Designing a nanobody against a DUF3006 family protein

The target is a DUF3006 family protein from Natronomonas, and the sequence used may be one domain of it. The site combines strand segments, a glycine-containing loop and a short acidic helix.

Target sequence: MTLEGTYTGTVDRITGGTAVCLVEDDGETVAERRVPVEDLPAGTAAGDVCSFTFDGGTLVGIKASPERTAERRRRLRERFEALSEPLDGTQEENG

Starting nanobody (VHH), 125 residues: QVQLVETGGGLVQTGGSLRLSCKASGRTSGILYMGWFRQAPGKERDFVAKITWLLGNPTYADSVKGRFTISRDNASNMVYLLMNNLKPEDTAVYYCAASDDDGDDSDDDEDYTYWGQGTQVTVSS

The two are predicted to dock like this:
Amino acid sequence: MTLEGTYTGTVDRITGGTAVCLVEDDGETVAERRVPVEDLPAGTAAGDVCSFTFDGGTLVGIKASPERTAERRRRLRERFEALSEPLDGTQEENG
Amino acid sequence: QVQLVETGGGLVQTGGSLRLSCKASGRTSGILYMGWFRQAPGKERDFVAKITWLLGNPTYADSVKGRFTISRDNASNMVYLLMNNLKPEDTAVYYCAASDDDGDDSDDDEDYTYWGQGTQVTVSS
């Protein structure tokens, strides 16, 4: 599949000077890209959401998506809070 | 394996201009950064400029900002350093360098894996 146009993606991790970004289409990862941190929007951190623009399969632009970043962080926090509650009523409860 | 060859060095007068070129060959698809360093006699090798291979974002040492421009041409695997308003203190051997390491995040020459042989730039008064 040749990527064309703008996709949502996440910065999965940043190691040294390189970020690993997961490009998504309809909720599924369709590509993984190694991106120099200088090519990320200023202030980008792991966990952030960006828009990735492709021309003929070539990545040509990256923009921050602060609203989508906040939305993703909210969803992850909600999932973490659900896992921190008693899961099945066993003696593993913190109480 | 990446091979780098610099050209374009020479003798130029103060205030003049010079363009260095660096041709990359070999396994270039993994390159993340390319850059220029310089070494004057008796000095350590200093960072001059770097450019990201993917989107072409440049970074410059403070001593050259506004005077030097780094650029790249991915189709020809070329990196250029346009040097304007040259000063005698710019006299040095200039080296092209490339990095393919995920861990590189600095202007330090230790973070670059591949190096050219260097080209002499001499700026006369």
């Amino acid at each position: 599949m040749t990527l064309e146009g703008t996709y949502t993606g996440t910065v999965d991790r940043i190691t040294g000077g390189t970020a690993v970004c997961l490009v998504e289409d309809d909720g599924e990862t369709v590509a993984e890209r190694r991106v120099p941190v200088e090519d990320l929007p200023a202030g980008t951190a792991a966990g952030d959401v960006c828009s990735f623009t492709f021309d003929g399969g070539t990545l040509v632009g990256i923009k921050a998506s602060p609203e989508r970043t906040a939305e993703r962080r909210r969803r992850l926090r909600e999932r973490f809070e659900a896992l921190s509650e008693p899961l099945d009523g066993t003696q593993e409860e913190n109480g | 394996q990446v091979q780098l060859v610099e050209t374009g060095g020479g003798l130029v007068q103060t205030g003049g201009s010079l363009r260095l070129s660096c041709k990359a060959s070999g396994r270039t698809s993994g390159i993340l950064y390319m850059g220029w360093f310089r070494q004057a006699p008796g000095k350590e090798r200093d960072f001059v400029a770097k450019i990201t291979w993917l989107l072409g974002n440049p970074t410059y040492a403070d001593s050259v900002k506004g005077r030097f421009t780094i650029s790249r041409d991915n189709a020809s695997n070329m990196v250029y350093l346009l040097m304007n308003n040259l000063k005698p203190e710019d006299t040095a051997v200039y080296y092209c360098a490339a990095s393919d390491d995920d861990g590189d995040d600095s202007d330090d020459d230790e973070d670059y894996t591949y190096w050219g042989q260097g080209t002499q730039v001499t700026v006369s008064s």

Numbering runs sequentially along each chain and follows no antibody scheme. All structures are computed, and every stated effect on binding comes from a calculated interface score rather than an experiment.

At the start, the binder's CDR1 places Leu32 against target Thr18 and Tyr33 against target Gly17, Pro36 and Glu38. In CDR2, Lys50, Thr52 and Asn57 engage the helix at target Glu38 and Asp39, while Leu54 and Leu55 reach the hydrophobic residues beside it. In CDR3, Asp102 pairs with target Arg34. Each round mutates the binder and compares the result with the parent, the leading design at that point.

Round 1 tries p.Leu54Ile/p.Leu55Thr/p.Asp102Gly, and the modelled interface deteriorates. In the parent, Leu54 lies against target Val35, Pro36 and Leu59, Leu55 against target Asp39, Val60 and Ile62, and Asp102 forms the salt bridge to target Arg34. The variant cannot be placed reliably, so its contacts are unknown and no single mutation can be blamed.

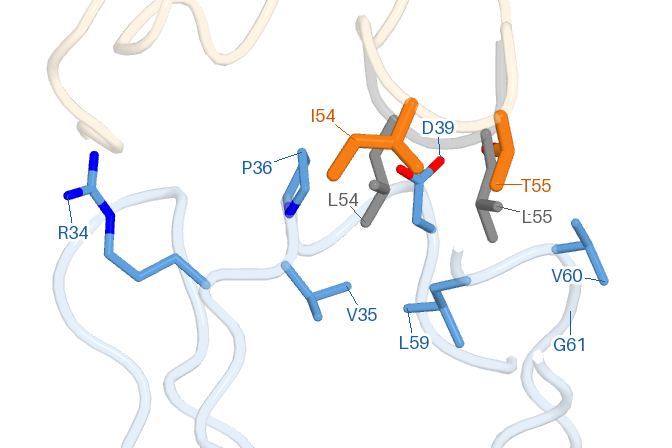
Mutations p.Leu54Ile/p.Leu55Thr overlaid on the parent's pose near target Pro36, Asp39 and Leu59, with old side chains gray, new ones orange and target residues blue. Dashes in these pictures mark polar contacts in a single prediction; the discussion ignores those that don't recur across predictions.

In round 2, p.Thr52Tyr/p.Leu54Ile/p.Leu55Asn scores below the parent. Again no dependable binding geometry emerges. The parent's Thr52 fits against target Pro36 and Glu38 and hydrogen-bonds to target Asp39. A tyrosine ring may be too bulky there, although both neighboring leucines change too.

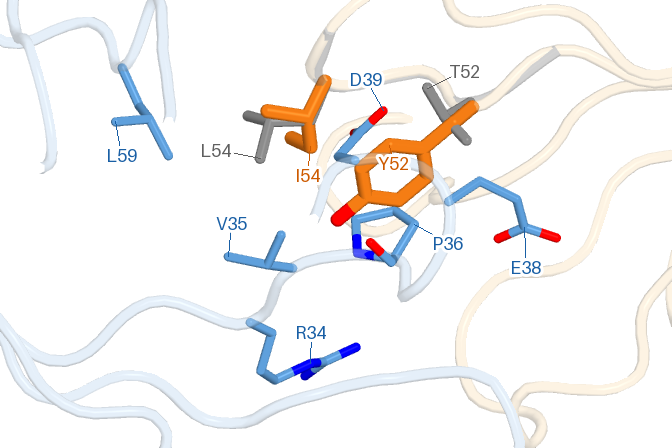
Mutations p.Thr52Tyr/p.Leu54Ile overlaid on the parent's pose beside target Pro36, Glu38 and Asp39.

Round 3, p.Leu55Thr/p.Asp102Gln, scores level with the parent. Thr55 gives up target Val60 and Ile62 but adds a hydrogen bond to target Asp39, while Leu54 picks up target Asp39 and Val60. Gln102 makes no lasting contact, and the salt bridges to target Arg34 and Glu38 both disappear. Gains and losses seem to cancel, and the parent stays.

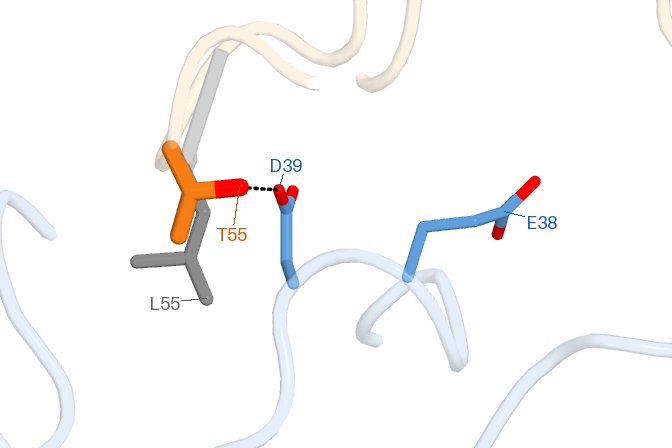
Mutation p.Leu55Thr beside target Glu38 and Asp39, with the parent overlaid on the new pose.

With p.Leu54Asn/p.Asp102Ala/p.Asp107Glu in round 4, the modelled interface improves. Ala102 still rests against target Thr18 but has no salt bridge to target Arg34, so that ion pair appears dispensable. Asn54 only grazes target Thr58 and Leu59, Leu55 loses its backbone hydrogen bond to target Asp39, and position 107 stays off the target. These mostly reduced contacts do not explain the gain. The variant becomes the parent.

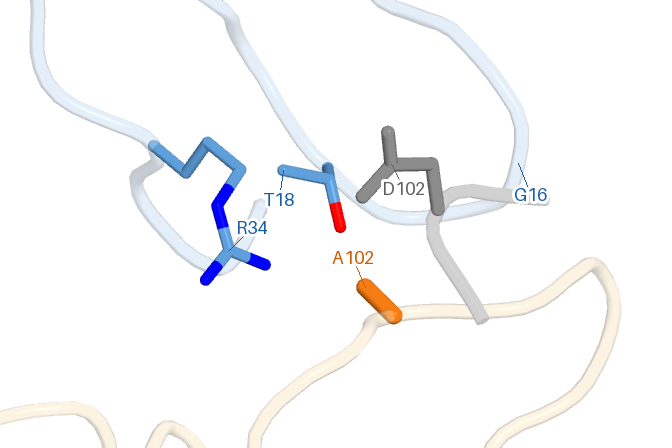
Mutation p.Asp102Ala near target Gly16, Thr18 and Arg34.

Round 5 introduces p.Leu32Met/p.Asp104Lys, which leaves the score essentially unchanged. Leu32 touches target Pro36 in this parent, and the longer methionine also reaches target Arg34 and Val35, while Thr52 loses contact with target Glu38. Position 104 skims target Gly16 with either charge. Neither mutation is kept.

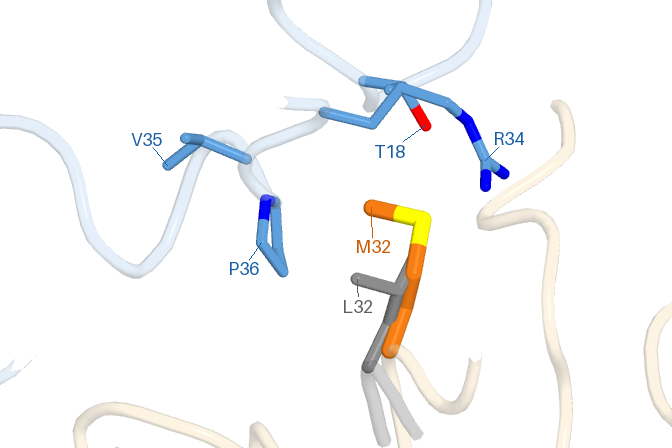
Mutation p.Leu32Met beside target Thr18, Arg34, Val35 and Pro36.

In round 6, p.Met34Val/p.Asp101Tyr outperforms the parent in silico. Binder position 34 is off the interface before and after, and Tyr101 holds no persistent contact where the aspartate brushed target Arg34. The contacts offer no explanation, though an indirect effect on loop shape is possible. Both mutations are carried forward.

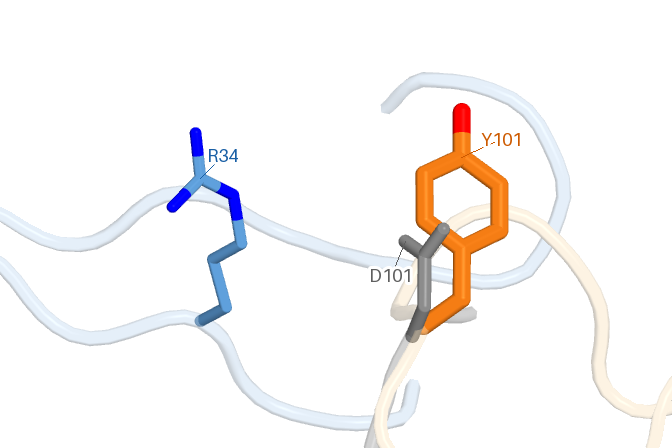
Mutation p.Asp101Tyr near target Arg34.

Round 7 tests p.Tyr33Met/p.Lys50Ala/p.Gly103Gln and scores far below the parent. Met33 still touches target Pro36 but loses the tyrosine's packing and hydrogen bond with target Glu38, and Ala50 cannot replace the lysine's salt bridge to that residue. Gln103, like the glycine, only skims the target loop. Stripping the glutamate of these partners is the likeliest cause.

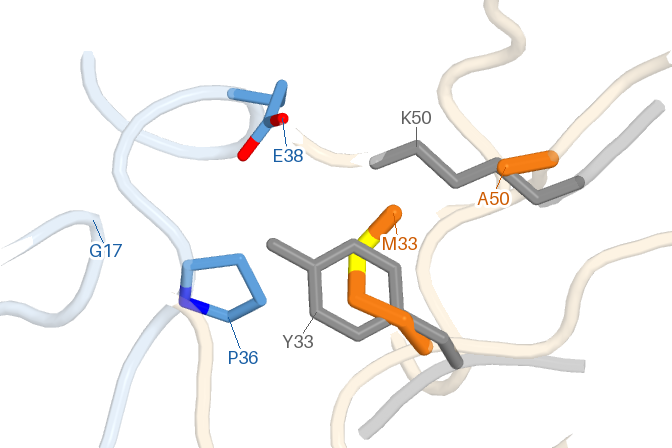
Mutations p.Tyr33Met/p.Lys50Ala near target Gly17, Pro36 and Glu38.

For round 8, p.Tyr33Lys/p.Ala102Ser/p.Asp104Ala is computed to be strongly unfavorable. The binder's position becomes uncertain. Lysine could in principle pair with target Glu38, but it lacks the flat ring that Tyr33 lays against target Pro36. The parent's Ala102, which packs and forms a backbone hydrogen bond with target Thr18, may also be missed, whereas Asp104 has no regular contact to lose.

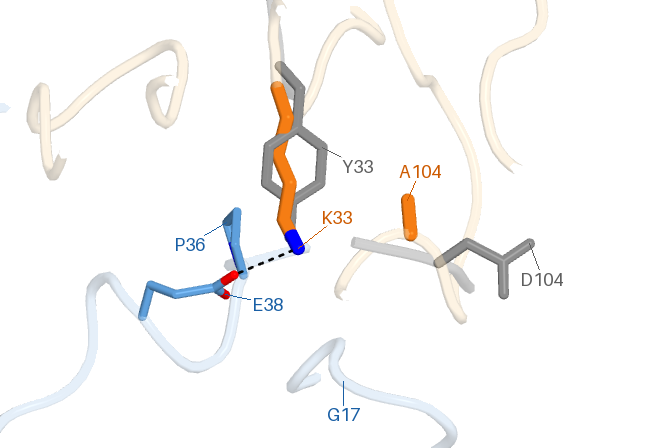
Mutations p.Tyr33Lys/p.Asp104Ala, shown with target Gly17, Pro36 and Glu38.

Round 9 brings p.Leu55Asp/p.Asn57Gln/p.Asp105Ser, and the modelled interface deteriorates sharply. No trustworthy complex results. An aspartate at 55 would put negative charge beside target Asp39 and remove the hydrophobic contact with target Val60 and Ile62. The longer Gln57 might also disturb the asparagine's hydrogen bonds to target Asp39 and the Glu38 backbone. The parent's Asp105 lies off the interface.

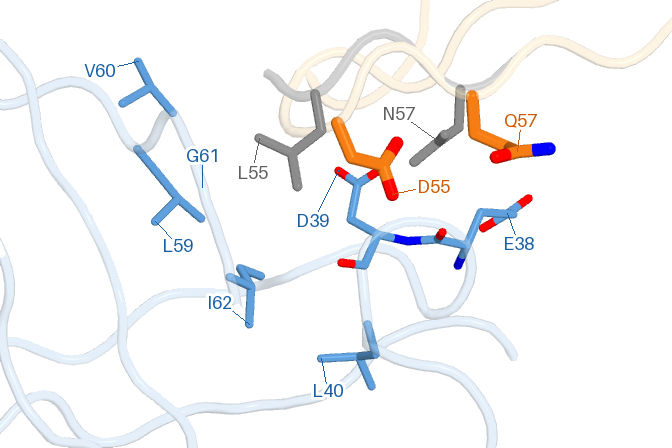
Mutations p.Leu55Asp/p.Asn57Gln overlaid on the parent's pose near target Glu38, Asp39, Val60 and Ile62.

In round 10, p.Tyr33Phe/p.Ala102Val is inferior by the score. Phe33 keeps the ring against target Pro36 and Glu38 but, lacking a hydroxyl, loses the hydrogen bond to the glutamate. The branched Val102 only brushes target Thr18, without alanine's backbone hydrogen bond. Either loss could account for the decline.

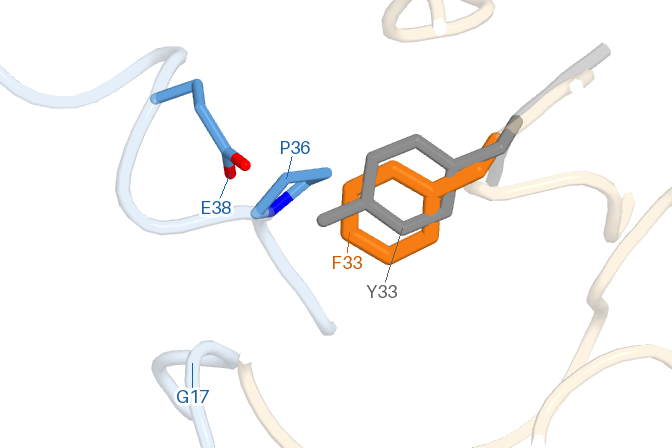
Mutation p.Tyr33Phe beside target Gly17, Pro36 and Glu38.

Round 11, p.Asn57Lys/p.Ser99Asn/p.Glu110Asp, is superior by the score. Lys57 keeps the hydrogen bond to the target Glu38 backbone and lies against target Asp39 instead of hydrogen-bonding to it. Positive charge plausibly suits this acidic helix, although no new salt bridge appears. Positions 99 and 110 remain off the target, yet Leu32 and Tyr101 now contact target Thr18, and Tyr101 hydrogen-bonds to the target Thr15 backbone. The credit cannot be divided, and all three mutations pass into the new parent.

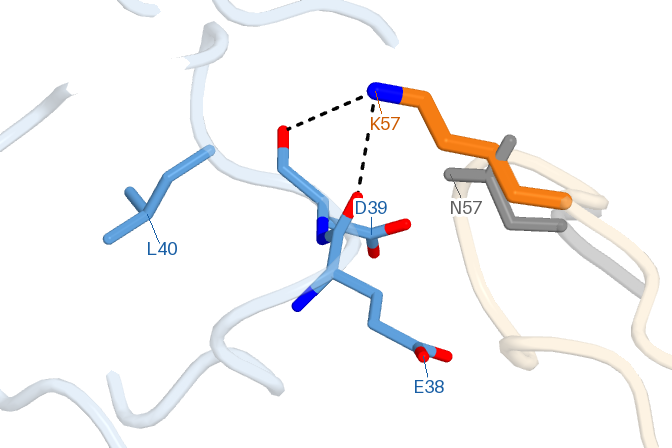
Mutation p.Asn57Lys beside target Glu38, Asp39 and Leu40.

With p.Leu55Asn/p.Ala102Met/p.Asp104His, round 12 underperforms heavily in silico. The model finds no convincing placement. In this parent, Ala102 sits against target Gly17 and makes backbone hydrogen bonds to target Gly17 and Thr18, a close approach that methionine may crowd. Asn55 would weaken the hydrophobic contact with target Val60 and Ile62, while the replaced Asp104 merely grazes target Gly16.

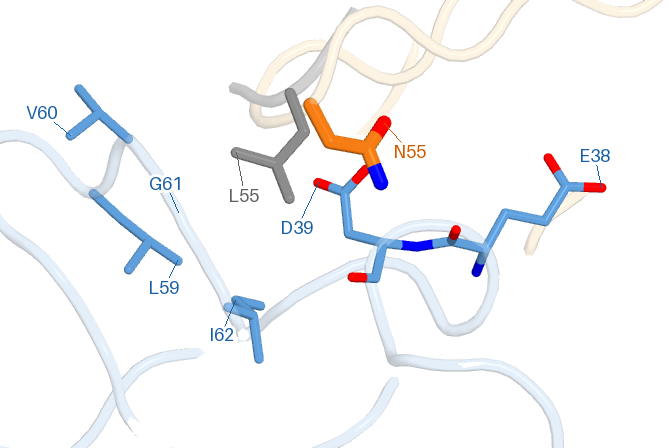
Mutation p.Leu55Asn overlaid on the parent's pose near target Asp39, Val60 and Ile62.

Round 13 combines p.Leu32Phe/p.Leu55Gly/p.Ala102Asp and falls far below the parent's score. Its pose is unresolved. The parent's Leu32 nestles among target Thr18, Arg34, Val35 and Pro36, where a rigid ring may fit poorly. Glycine removes the side chain at 55 altogether, and Asp102 returns a charge to a position now close against the target loop. Any of these could contribute.

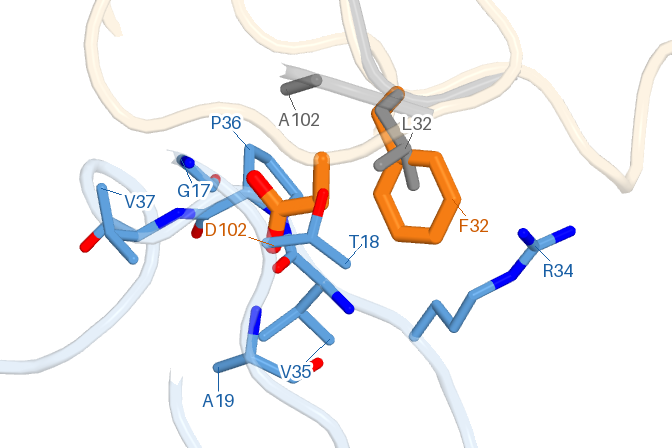
Mutations p.Leu32Phe/p.Ala102Asp overlaid on the parent's pose near target Gly17, Thr18, Arg34 and Pro36.

In round 14, p.Leu32Met/p.Asp100Ile is computed to be unfavorable. Met32 keeps the leucine's neighbors and Ile100 keeps the backbone hydrogen bond to target Arg34, but Tyr101 loses its bond to the target Thr15 backbone. Since the variant with Met32 scored level in round 5, suspicion leans toward Ile100 shifting CDR3, though the parent has changed since then.

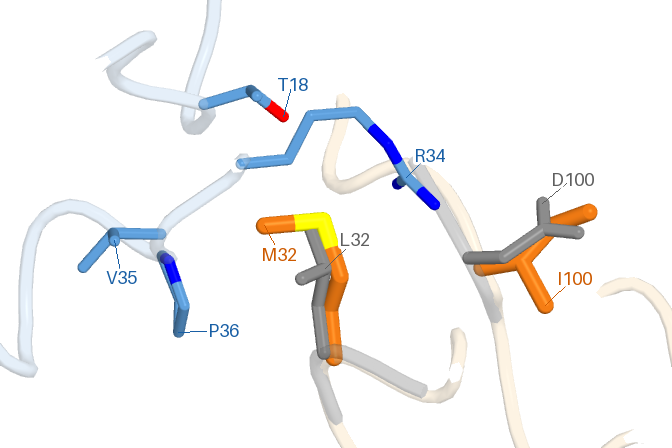
Mutations p.Leu32Met/p.Asp100Ile near target Thr18, Arg34, Val35 and Pro36.

Round 15 tries p.Thr52Tyr/p.Leu55Lys/p.Asp100Glu, and the modelled interface deteriorates greatly. As with Tyr52 in round 2, the binder is not reliably positioned. The ring may crowd target Pro36 and Asp39, where threonine fits, and Lys55 brings charge toward target Val60 and Ile62. Whether Glu100 preserves the backbone bond to target Arg34 cannot be judged.

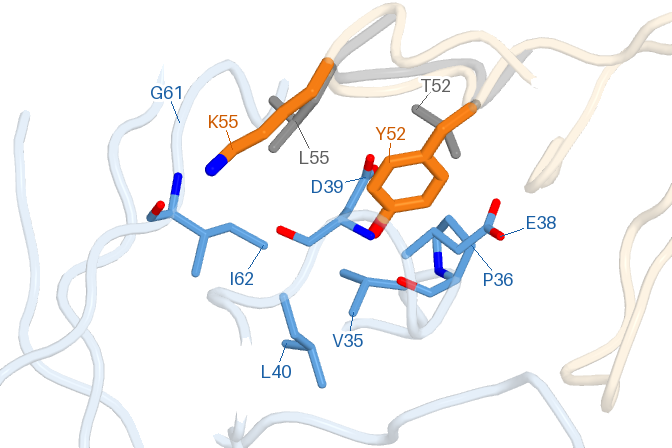
Mutations p.Thr52Tyr/p.Leu55Lys overlaid on the parent's pose near target Pro36, Asp39 and Ile62.

For round 16, p.Lys57Asn/p.Ala102Gly/p.Asp104Gln scores below the parent. Asn57 restores the hydrogen bond to target Asp39, and Gln104 skims target Gly16 as the aspartate did. Gly102, however, loses alanine's packing and backbone bonds at the target loop. Leu32 also leaves target Thr18, and the bonds from Asn54 to the target Leu59 backbone and from Tyr101 to the target Thr15 backbone vanish. Alanine's methyl group may help hold CDR3 in place, but its effect is not separated from that of Lys57.

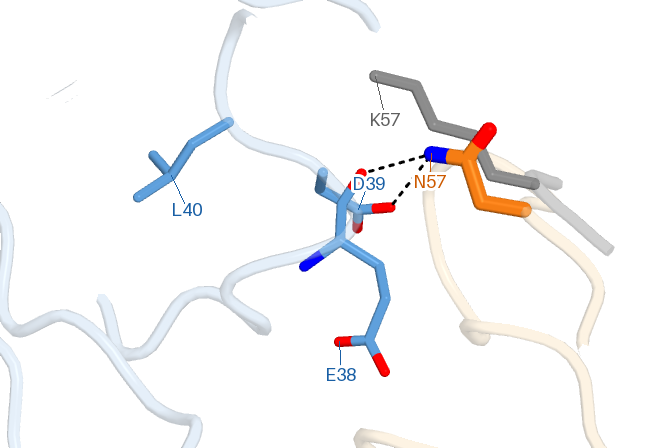
Mutation p.Lys57Asn beside target Glu38, Asp39 and Leu40.

In round 17, p.Leu32Ile/p.Tyr101Ser/p.Gly103Gln is markedly inferior by the score. Ile32 loses target Thr18 and Val35, Ser101 loses target Thr15 and Thr18, and Gln103 lacks the glycine's backbone hydrogen bond to target Gly17. The binder appears to let go of this edge of the site. The damage spreads to CDR2, where Lys50 loses its salt bridge to target Glu38 and Asn54 its bond to target Leu59.

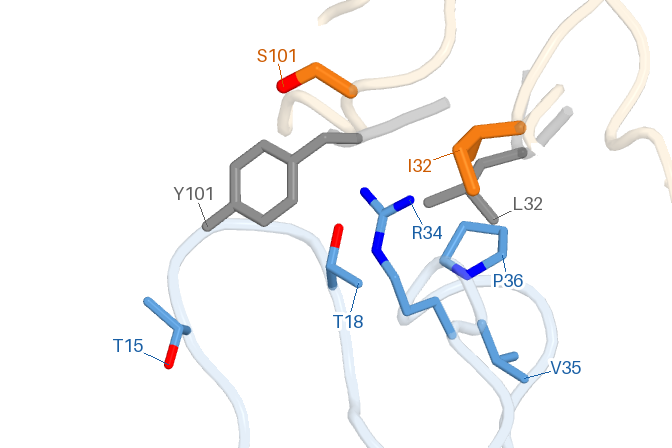
Mutations p.Leu32Ile/p.Tyr101Ser near target Thr15, Thr18, Arg34 and Pro36.

Round 18, p.Leu32Phe/p.Tyr101Asp, underperforms by a wide margin in silico. Asp101 gains a salt bridge to target Arg34 but gives up target Thr15 and Thr18, and Phe32 retains only target Arg34 and Pro36. Asn54 and Lys57 also lose their hydrogen bonds to the target backbone. As in round 4, an ion pair with this arginine seems to count for less than the fit around it.

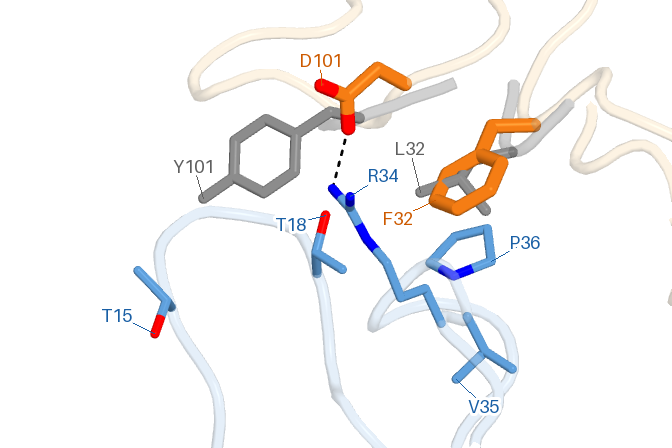
Mutations p.Leu32Phe/p.Tyr101Asp near target Thr15, Thr18, Arg34 and Pro36.

With p.Leu32Phe/p.Thr52Val/p.Gly103Ser in round 19, the variant scores far below the parent. No credible pose is obtained. Valine matches threonine's shape but has no hydroxyl for target Asp39, and serine may hinder the approach of Gly103 to target Gly17. Phe32 already appears in two poorly scoring variants, so the cause remains ambiguous.

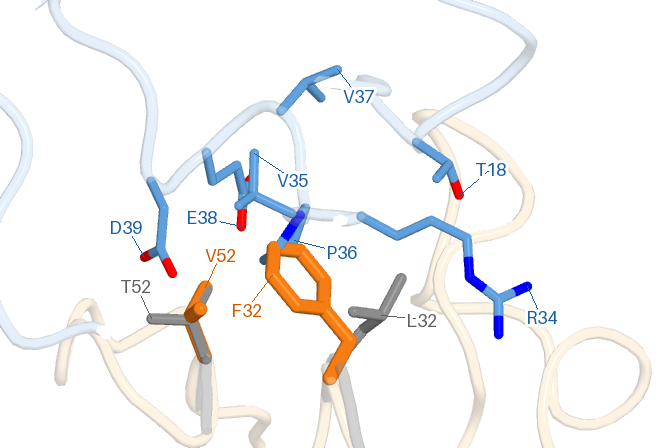
Mutations p.Leu32Phe/p.Thr52Val overlaid on the parent's pose near target Thr18, Pro36 and Asp39.

The best design overall is the one from round 11, which scores far above the start and has a confidently predicted interface. It carries p.Met34Val/p.Leu54Asn/p.Asn57Lys/p.Ser99Asn/p.Asp101Tyr/p.Asp102Ala/p.Asp107Glu/p.Glu110Asp.

Final sequence: QVQLVETGGGLVQTGGSLRLSCKASGRTSGILYVGWFRQAPGKERDFVAKITWNLGKPTYADSVKGRFTISRDNASNMVYLLMNNLKPEDTAVYYCAANDYAGDDSEDDDDYTYWGQGTQVTVSS

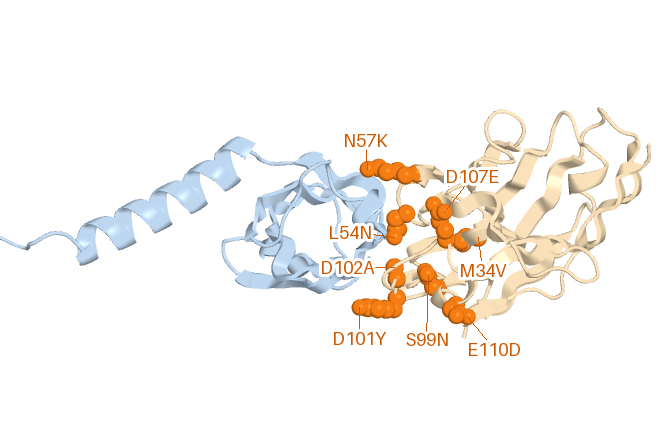
The whole final complex, with the target pale blue, the binder pale orange and side chains that differ from the start as orange spheres.

The predictions favor a binder that surrounds the target's acidic helix with hydrogen-bond donors and positive charge: Tyr33 and Lys50 for target Glu38, a small hydroxyl-bearing Thr52 for target Asp39, and Lys57 alongside. They favor leucine at 32, against target Thr18 and Arg34 through Pro36, and at 55, against target Val60 and Ile62, with Asn54 bonding to the target Leu59 backbone. Methionine at 32 and threonine at 55 are each tolerated in one combination. In CDR3, they favor close backbone contact, with Asp100 at target Arg34, Tyr101 reaching target Thr15 and Thr18, and the small Ala102 and Gly103 meeting target Gly17.

Because mutations come in groups, the cautions are inferences. The predictions argue against replacing Tyr33, aromatic rings at 32 or 52, charge at 55, bulk at 102 or 103, and trading the fit around target Thr18 for a salt bridge to target Arg34.